# A minibinder for an actinomycete cold shock protein

The target was a cold shock protein of the CspA β-ribbon family from Actinomycetota, and the sequence used may be only one domain of it. Its binding site joined two surfaces: strands and loops rich in aromatic and basic side chains, and a helical region where hydrophobic residues lay among charged ones.

Target sequence: MPSGRVKWFSLEKGFGFISNDEGEDVYLAAAALPEGVATVKPGTKLEFSIADGRRGPQALSVSIVEAPPTMSTGSRGKNDDLAAMIEDTIKILDRYSNSLRSGRATSADAERLAKVLRGIASQVDGN

The starting binder, a helical protein of 91 residues: SYYYEFFRQFINMSNEELIKEVLSVIEGYYNQEGDDEGAEEAREAARNPEKLKELGRKLLEKLKRKLEEDPDDEDAQYFYAKLMMLLIFLQ

Nothing was tested at the bench, so all structures and effects on binding are model predictions. Each variant carried mutations in the binder and was compared with the parent sequence, meaning the best design up to that point.

## The binder's N-terminus and helix 5

The first variant was Y2H/S24Q. Binder Tyr2, at the start of helix 1, lay along the target's Pro69, Thr70 and Met71 and hydrogen-bonded to that loop's backbone, while Ser24 in binder helix 2 only grazed target Lys7. The pair was predicted to be deleterious and was dropped. The histidine lost Thr70, and although the glutamine reached Lys7, binder Glu27 lost its salt bridge to that lysine. Either mutation could have been responsible.

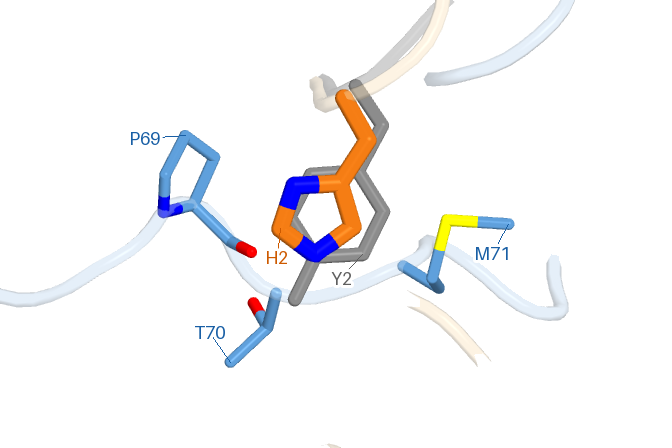
Y2H beside target Pro69, Thr70 and Met71, with the old side chain in gray, the new one in orange and target residues in blue. Each close-up shows one of several predicted models, with close polar atoms joined by dashes; the description keeps to bonds found in a majority of the models.

D75S/M84K changed helix 5, where binder Asp75 had formed a salt bridge with target Lys41 and touched Pro42, and binder Met84 had scarcely reached target Asn127. This variant was more likely to bind, by the model, and became the parent sequence. The serine kept only the proline contact, while the lysine lay against Asn127 and hydrogen-bonded to its backbone. A long, positive side chain plausibly suited the target's acidic C-terminal end, though neither mutation was tried alone.

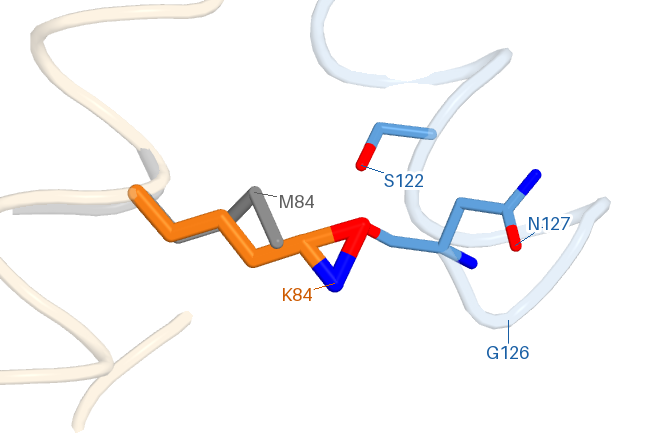
M84K with target Ser122, Gly126 and Asn127.

Near the end of the same helix, F89E replaced a phenylalanine that rested on target Lys115 and hydrogen-bonded through its backbone to Arg118. The mutation was predicted to be neutral and was not kept. Glutamate preserved both interactions and added a hydrogen bond to the backbone of target Gly119, while binder Phe7 lost touch with target Ile120. An aromatic ring seemed dispensable at position 89.

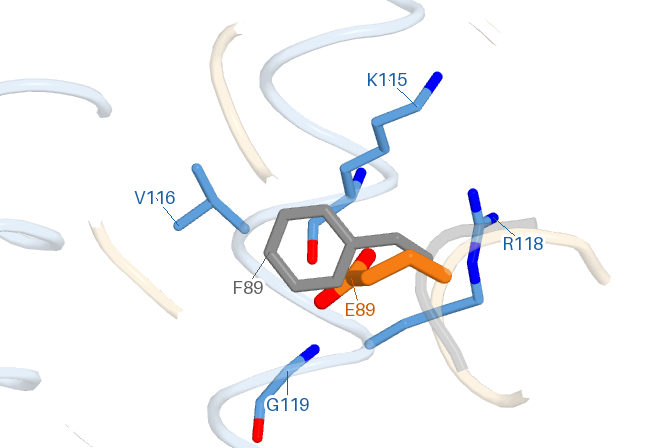
F89E with target Lys115, Val116, Arg118 and Gly119.

## Helix 1 against the target's helices and loop

F7W enlarged a helix 1 residue that sat against the target's Met85, Val116 and Ile120. It was predicted to be beneficial and was carried forward. Tryptophan held those contacts, extended to target Gly119 and hydrogen-bonded to target Asp88. The indole probably covered the hydrophobic patch more fully, with glycine leaving room for its bulk, and its NH offered a donor that phenylalanine lacks.

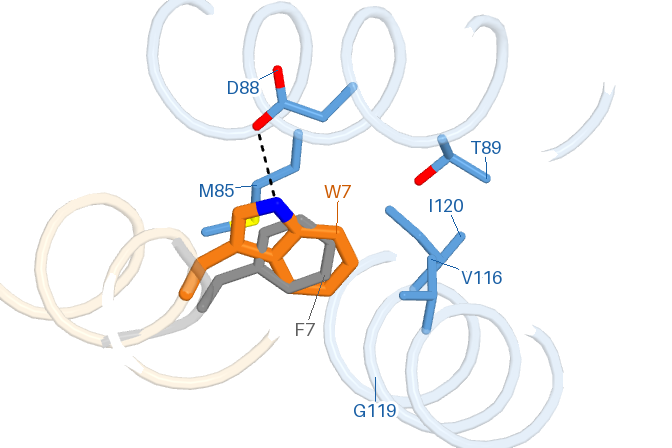
F7W among target Met85, Asp88, Val116, Gly119 and Ile120.

Y2Q removed the binder tyrosine that lay along target Pro69, Thr70 and Met71. By the model, binding was neither more nor less likely, and the parent sequence stood. Glutamine still touched Pro69 and Met71, and a main-chain hydrogen bond with Thr70 replaced the bond to Pro69. This loop apparently did not require an aromatic partner.

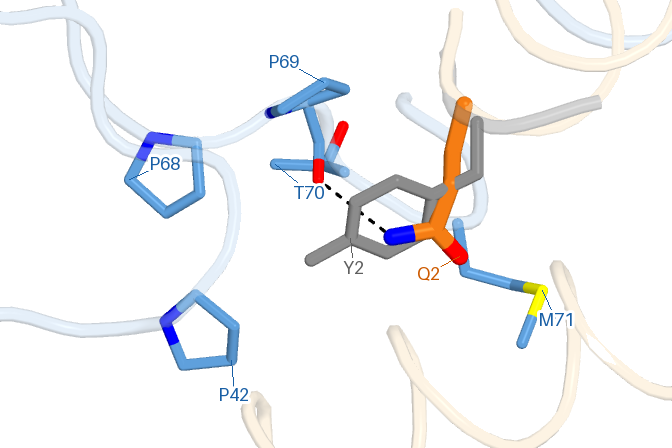
Y2Q beside target Pro42, Pro68, Pro69, Thr70 and Met71.

Y4Q/W7A replaced two rings on helix 1. Binder Tyr4 had covered target Asp81, Ala84, Met85 and Asp88, binder Trp7 had occupied the hydrophobic patch, and both had hydrogen-bonded to Asp88. The combination was predicted to be harmful and was discarded. Glutamine retained Met85 and the bond to Asp88, but alanine made no lasting contact. Lost packing was the likely cost, although its division between the two positions was unknown.

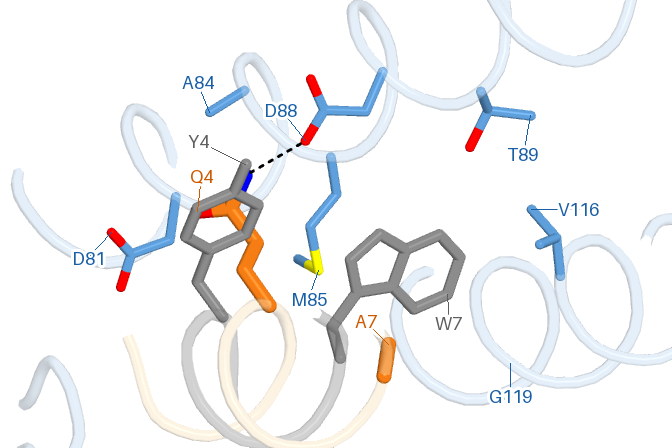
Y4Q/W7A with target Asp81, Ala84, Met85, Asp88 and Val116.

## Around the target's strands

In I11F/Q32N, the original isoleucine in helix 1 had touched target Val116 and made a backbone hydrogen bond to Arg112, and the glutamine in helix 2 had leaned on target Trp8. The model made this variant less likely to bind, so it was set aside. Phenylalanine spread across target Ile92, Arg112 and Val116 without the backbone bond. Asparagine added target Pro42 and a hydrogen bond to the Phe9 backbone. Binder Trp7, however, lost its bond to target Asp88, which may have outweighed these additions.

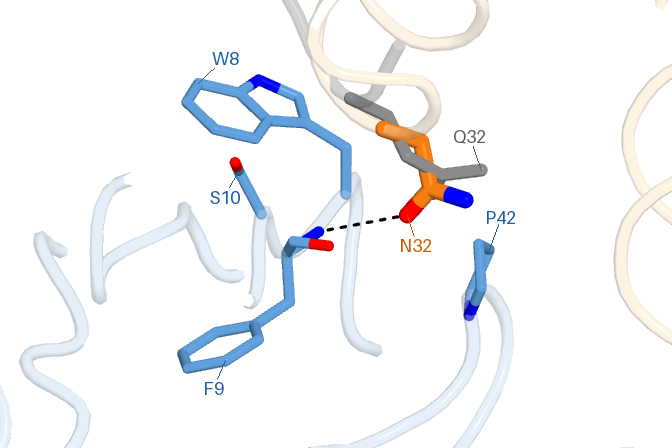
Q32N with target Trp8, Phe9, Ser10 and Pro42.

E5Q/E33P altered binder Glu5, which formed a salt bridge from helix 1 to target Arg5, and binder Glu33 in helix 2, which only brushed target Glu12. The variant was predicted to be deleterious and went no further. The glutamine had no stable partner, the proline sat loosely by target Tyr27 and Arg55, and the binder shifted on the target, giving up several contacts with the Pro69 to Met71 loop. The missing charge and proline's tendency to disturb helices were both plausible causes.

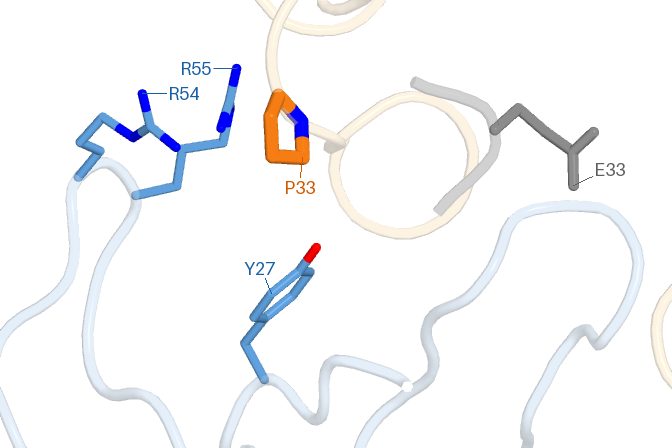
E33P near target Tyr27, Arg54 and Arg55, with the old binder superposed on the new pose.

Q32D alone shortened and charged the side chain that lay against target Trp8. It was predicted to be harmful, and glutamine stayed. Aspartate kept Trp8, reached target Pro42 and hydrogen-bonded to the Phe9 backbone, so the local contacts did not explain the result. Farther away, binder Tyr2 lost target Thr70 and Met71, perhaps reflecting a poorer overall fit.

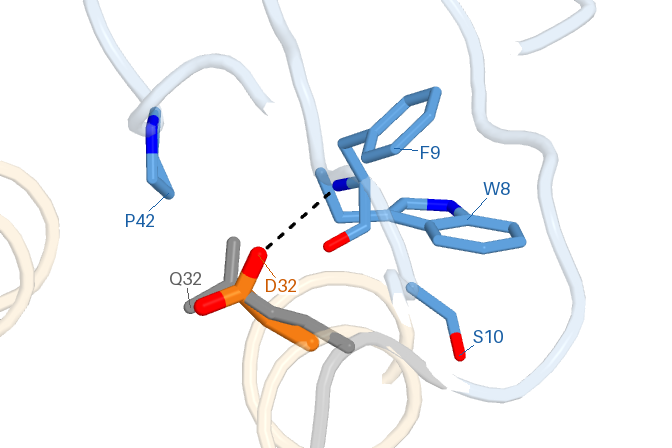
Q32D with target Trp8, Phe9, Ser10 and Pro42.

E5I put a branched hydrocarbon in place of the glutamate paired with target Arg5. Binding became less likely in the model, and the mutation was rejected. Isoleucine made only a glancing contact with target Pro69. This single change suggested that the salt bridge was worth keeping, in agreement with the variant containing E5Q.

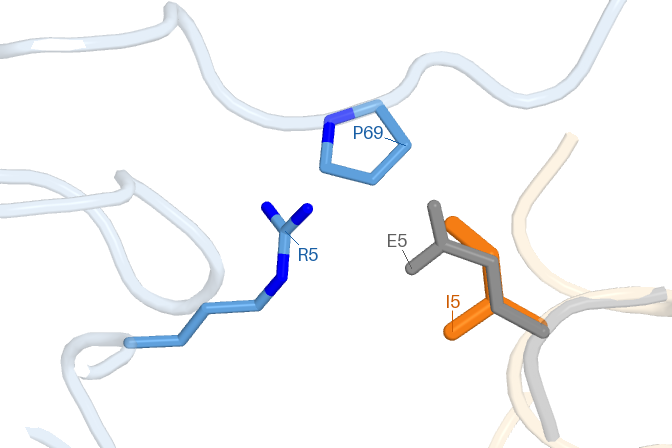
E5I with target Arg5 and Pro69.

## The helical face and neighboring loops

S14V/Q91V changed two binder loop residues: Ser14, in marginal contact with target Lys115, and the terminal Gln91, just within reach of target Arg118. Together they were predicted to be deleterious, and neither was retained. Binder Val14 remained marginal, while Val91 settled against the arginine. The contacts offered no clear explanation.

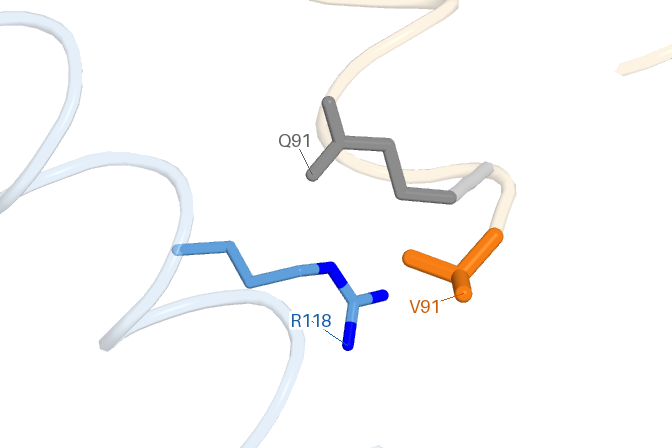
Q91V beside target Arg118.

W7V exchanged the tryptophan that spanned target Met85, Val116, Gly119 and Ile120 and bonded to Asp88. This variant was far less likely to bind, by the model, and tryptophan remained. Valine only skimmed Met85 and Val116, and binder Tyr4 and Leu18 lost contact with target Asp81 and Lys115, respectively. It was presumably too short to fill the space, and its side chain could not donate a hydrogen bond.

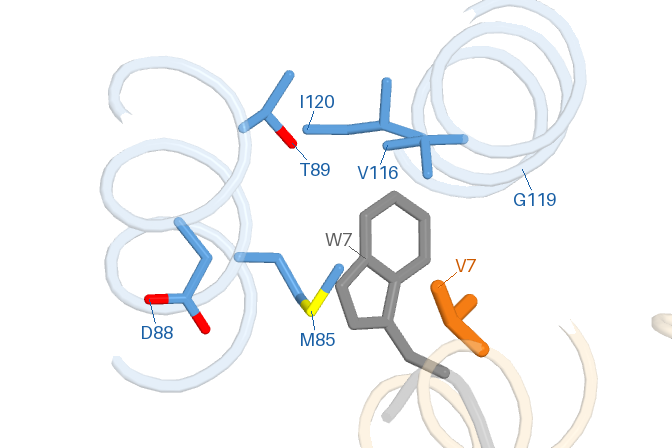
W7V among target Met85, Asp88, Val116, Gly119 and Ile120.

E74N took the charge from a helix 5 glutamate that lay against target Lys41 in a salt bridge. The predicted effect was neutral, leaving the parent sequence unchanged. Asparagine hardly reached the lysine, so this ion pair seemed to contribute little, perhaps because water competed well for both charges.

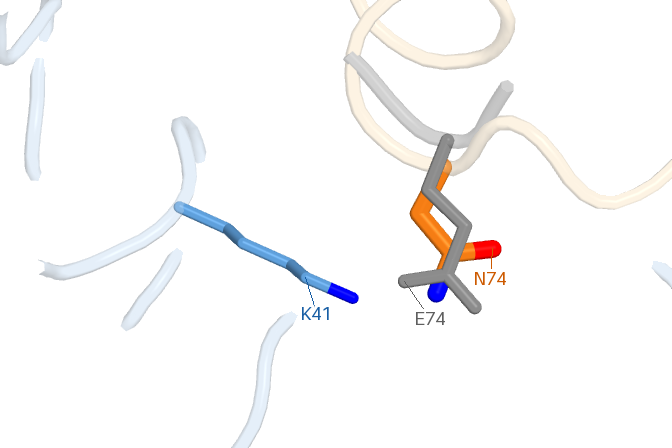
E74N beside target Lys41.

Back in helix 1, Y3N replaced a tyrosine that contacted target Met71 and Gln123. It was predicted to be harmless but brought no gain and was not adopted. Asparagine had only faint contacts with target Asp81, Met85 and Gln123, suggesting that the ring had added little in this parent sequence.

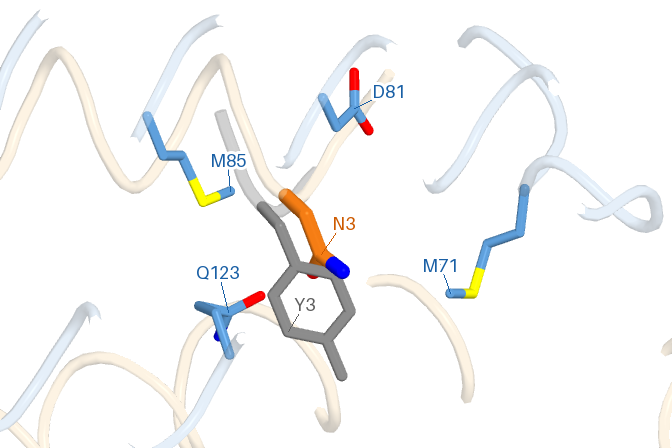
Y3N with target Met71, Asp81, Met85 and Gln123.

## Across the strands and helices

Q32E/F89D introduced acids on both sides of the site. Binder Gln32 had rested on target Trp8, while binder Phe89 had touched target Lys115 and Gly119, with a backbone bond to Arg118. The variant was predicted to be harmful and was dropped. Glutamate traded Trp8 for target Pro42 and a bond to the Phe9 backbone, and aspartate formed a salt bridge with Arg118. Binder Trp7 also lost its bond to target Asp88. The earlier Q32D and F89E results made position 32 the likelier cause, without establishing it.

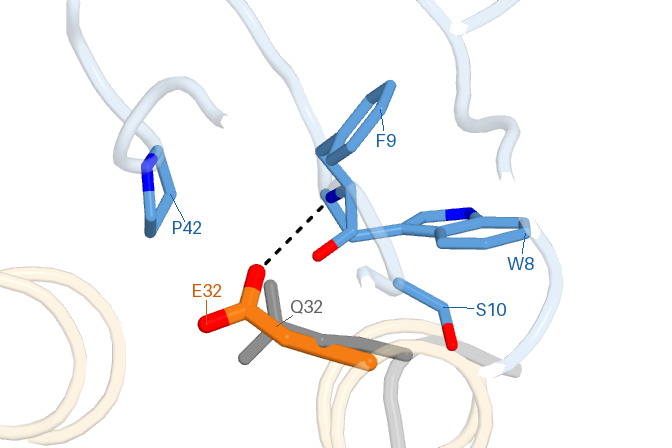
Q32E with target Trp8, Phe9, Ser10 and Pro42.

S24D/I88G changed binder Ser24, by now hydrogen-bonded to target Lys7, and binder Ile88 in helix 5, which touched target Arg118 and Ser122 and made a backbone bond to the arginine. The pair was predicted to be helpful and entered the parent sequence. Aspartate formed a salt bridge with Lys7, glycine kept only slight contacts, and binder Tyr3 gained contacts with target Lys78 and Asp81. The new ion pair may have helped, or removing the isoleucine may have let the binder seat differently.

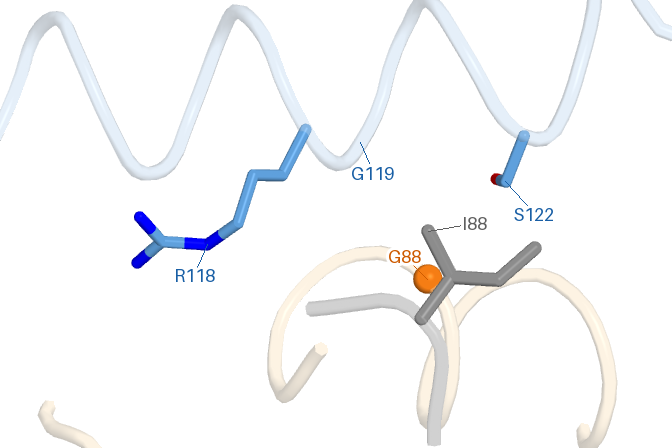
I88G with target Arg118, Gly119 and Ser122.

Y78F removed the hydroxyl from a helix 5 ring lying on target Pro42 and Gly43. The model made this variant more likely to bind, and it became the parent sequence. Phenylalanine kept both contacts and also met target Lys7. A wholly nonpolar ring probably fitted better between the proline and the lysine's aliphatic stem, with no hydroxyl to desolvate. The predicted gain came even though binder Asp24 now sat close to the like-charged target Asp25.

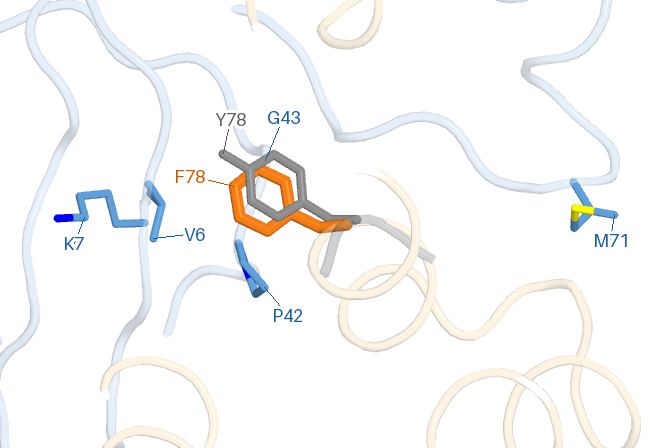
Y78F with target Val6, Lys7, Pro42, Gly43 and Met71.

W7F/F78Y restored two starting residues, replacing the tryptophan on the target's helical patch and the phenylalanine against target Lys7, Pro42 and Gly43. It was predicted to be strongly deleterious and was rejected. Binder Phe7 touched only target Met85, without the bond to Asp88, and binder Tyr78 lost target Lys7. Both reversals probably contributed, since each forward mutation had been predicted to help on its own.

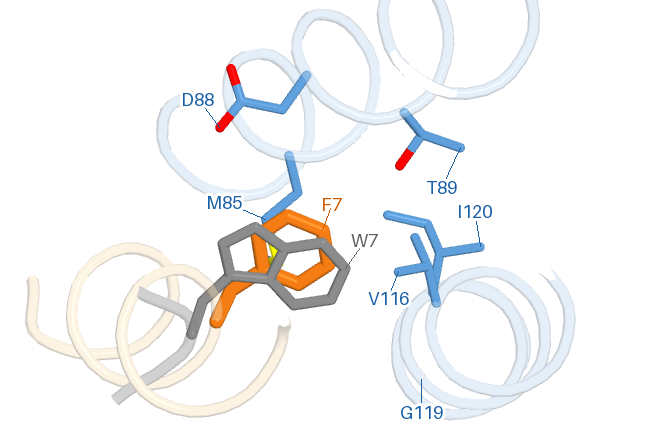
W7F among target Met85, Asp88, Val116, Gly119 and Ile120.

## The whole interface

The best design overall was F7W/S24D/D75S/Y78F/M84K/I88G. By the model it was far more likely to bind than the starting binder, and its interface was predicted with confidence.

Final sequence: SYYYEFWRQFINMSNEELIKEVLDVIEGYYNQEGDDEGAEEAREAARNPEKLKELGRKLLEKLKRKLEEDPDDESAQFFYAKLKMLLGFLQ

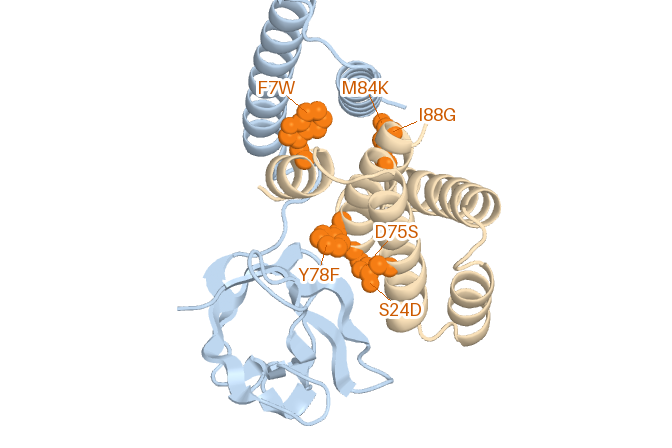
The final complex, with the target in pale blue, the binder in pale orange and side chains that differ from the start as orange spheres.

The predictions favored a binder with an aromatic anchor on each half of the site. The clearest preference was for tryptophan at binder position 7, covering target Met85, Val116, Gly119 and Ile120 while hydrogen-bonding to Asp88. At binder position 78, phenylalanine was preferred to tyrosine against target Lys7, Pro42 and Gly43. Binder Tyr4 also lay broadly on the helical face, though it was never changed alone.

Around those anchors, the predictions favored binder Glu5 opposite target Arg5 and the neutral binder Gln32 against target Trp8. Binder Asp24 paired with target Lys7, and binder Lys84 ended in a salt bridge with target Asp125, but they arrived with Gly88 and Ser75, respectively, so the support applied to each pair of mutations. Binder positions 2, 3, 74 and 89 each tolerated a polar replacement.

The predictions argued against shrinking position 7, removing the charge at 5, or placing a shorter or acidic side chain at 32. They also cautioned against trusting added contacts alone, since several variants gained a hydrogen bond or salt bridge locally, lost interactions elsewhere, and were predicted to bind less well.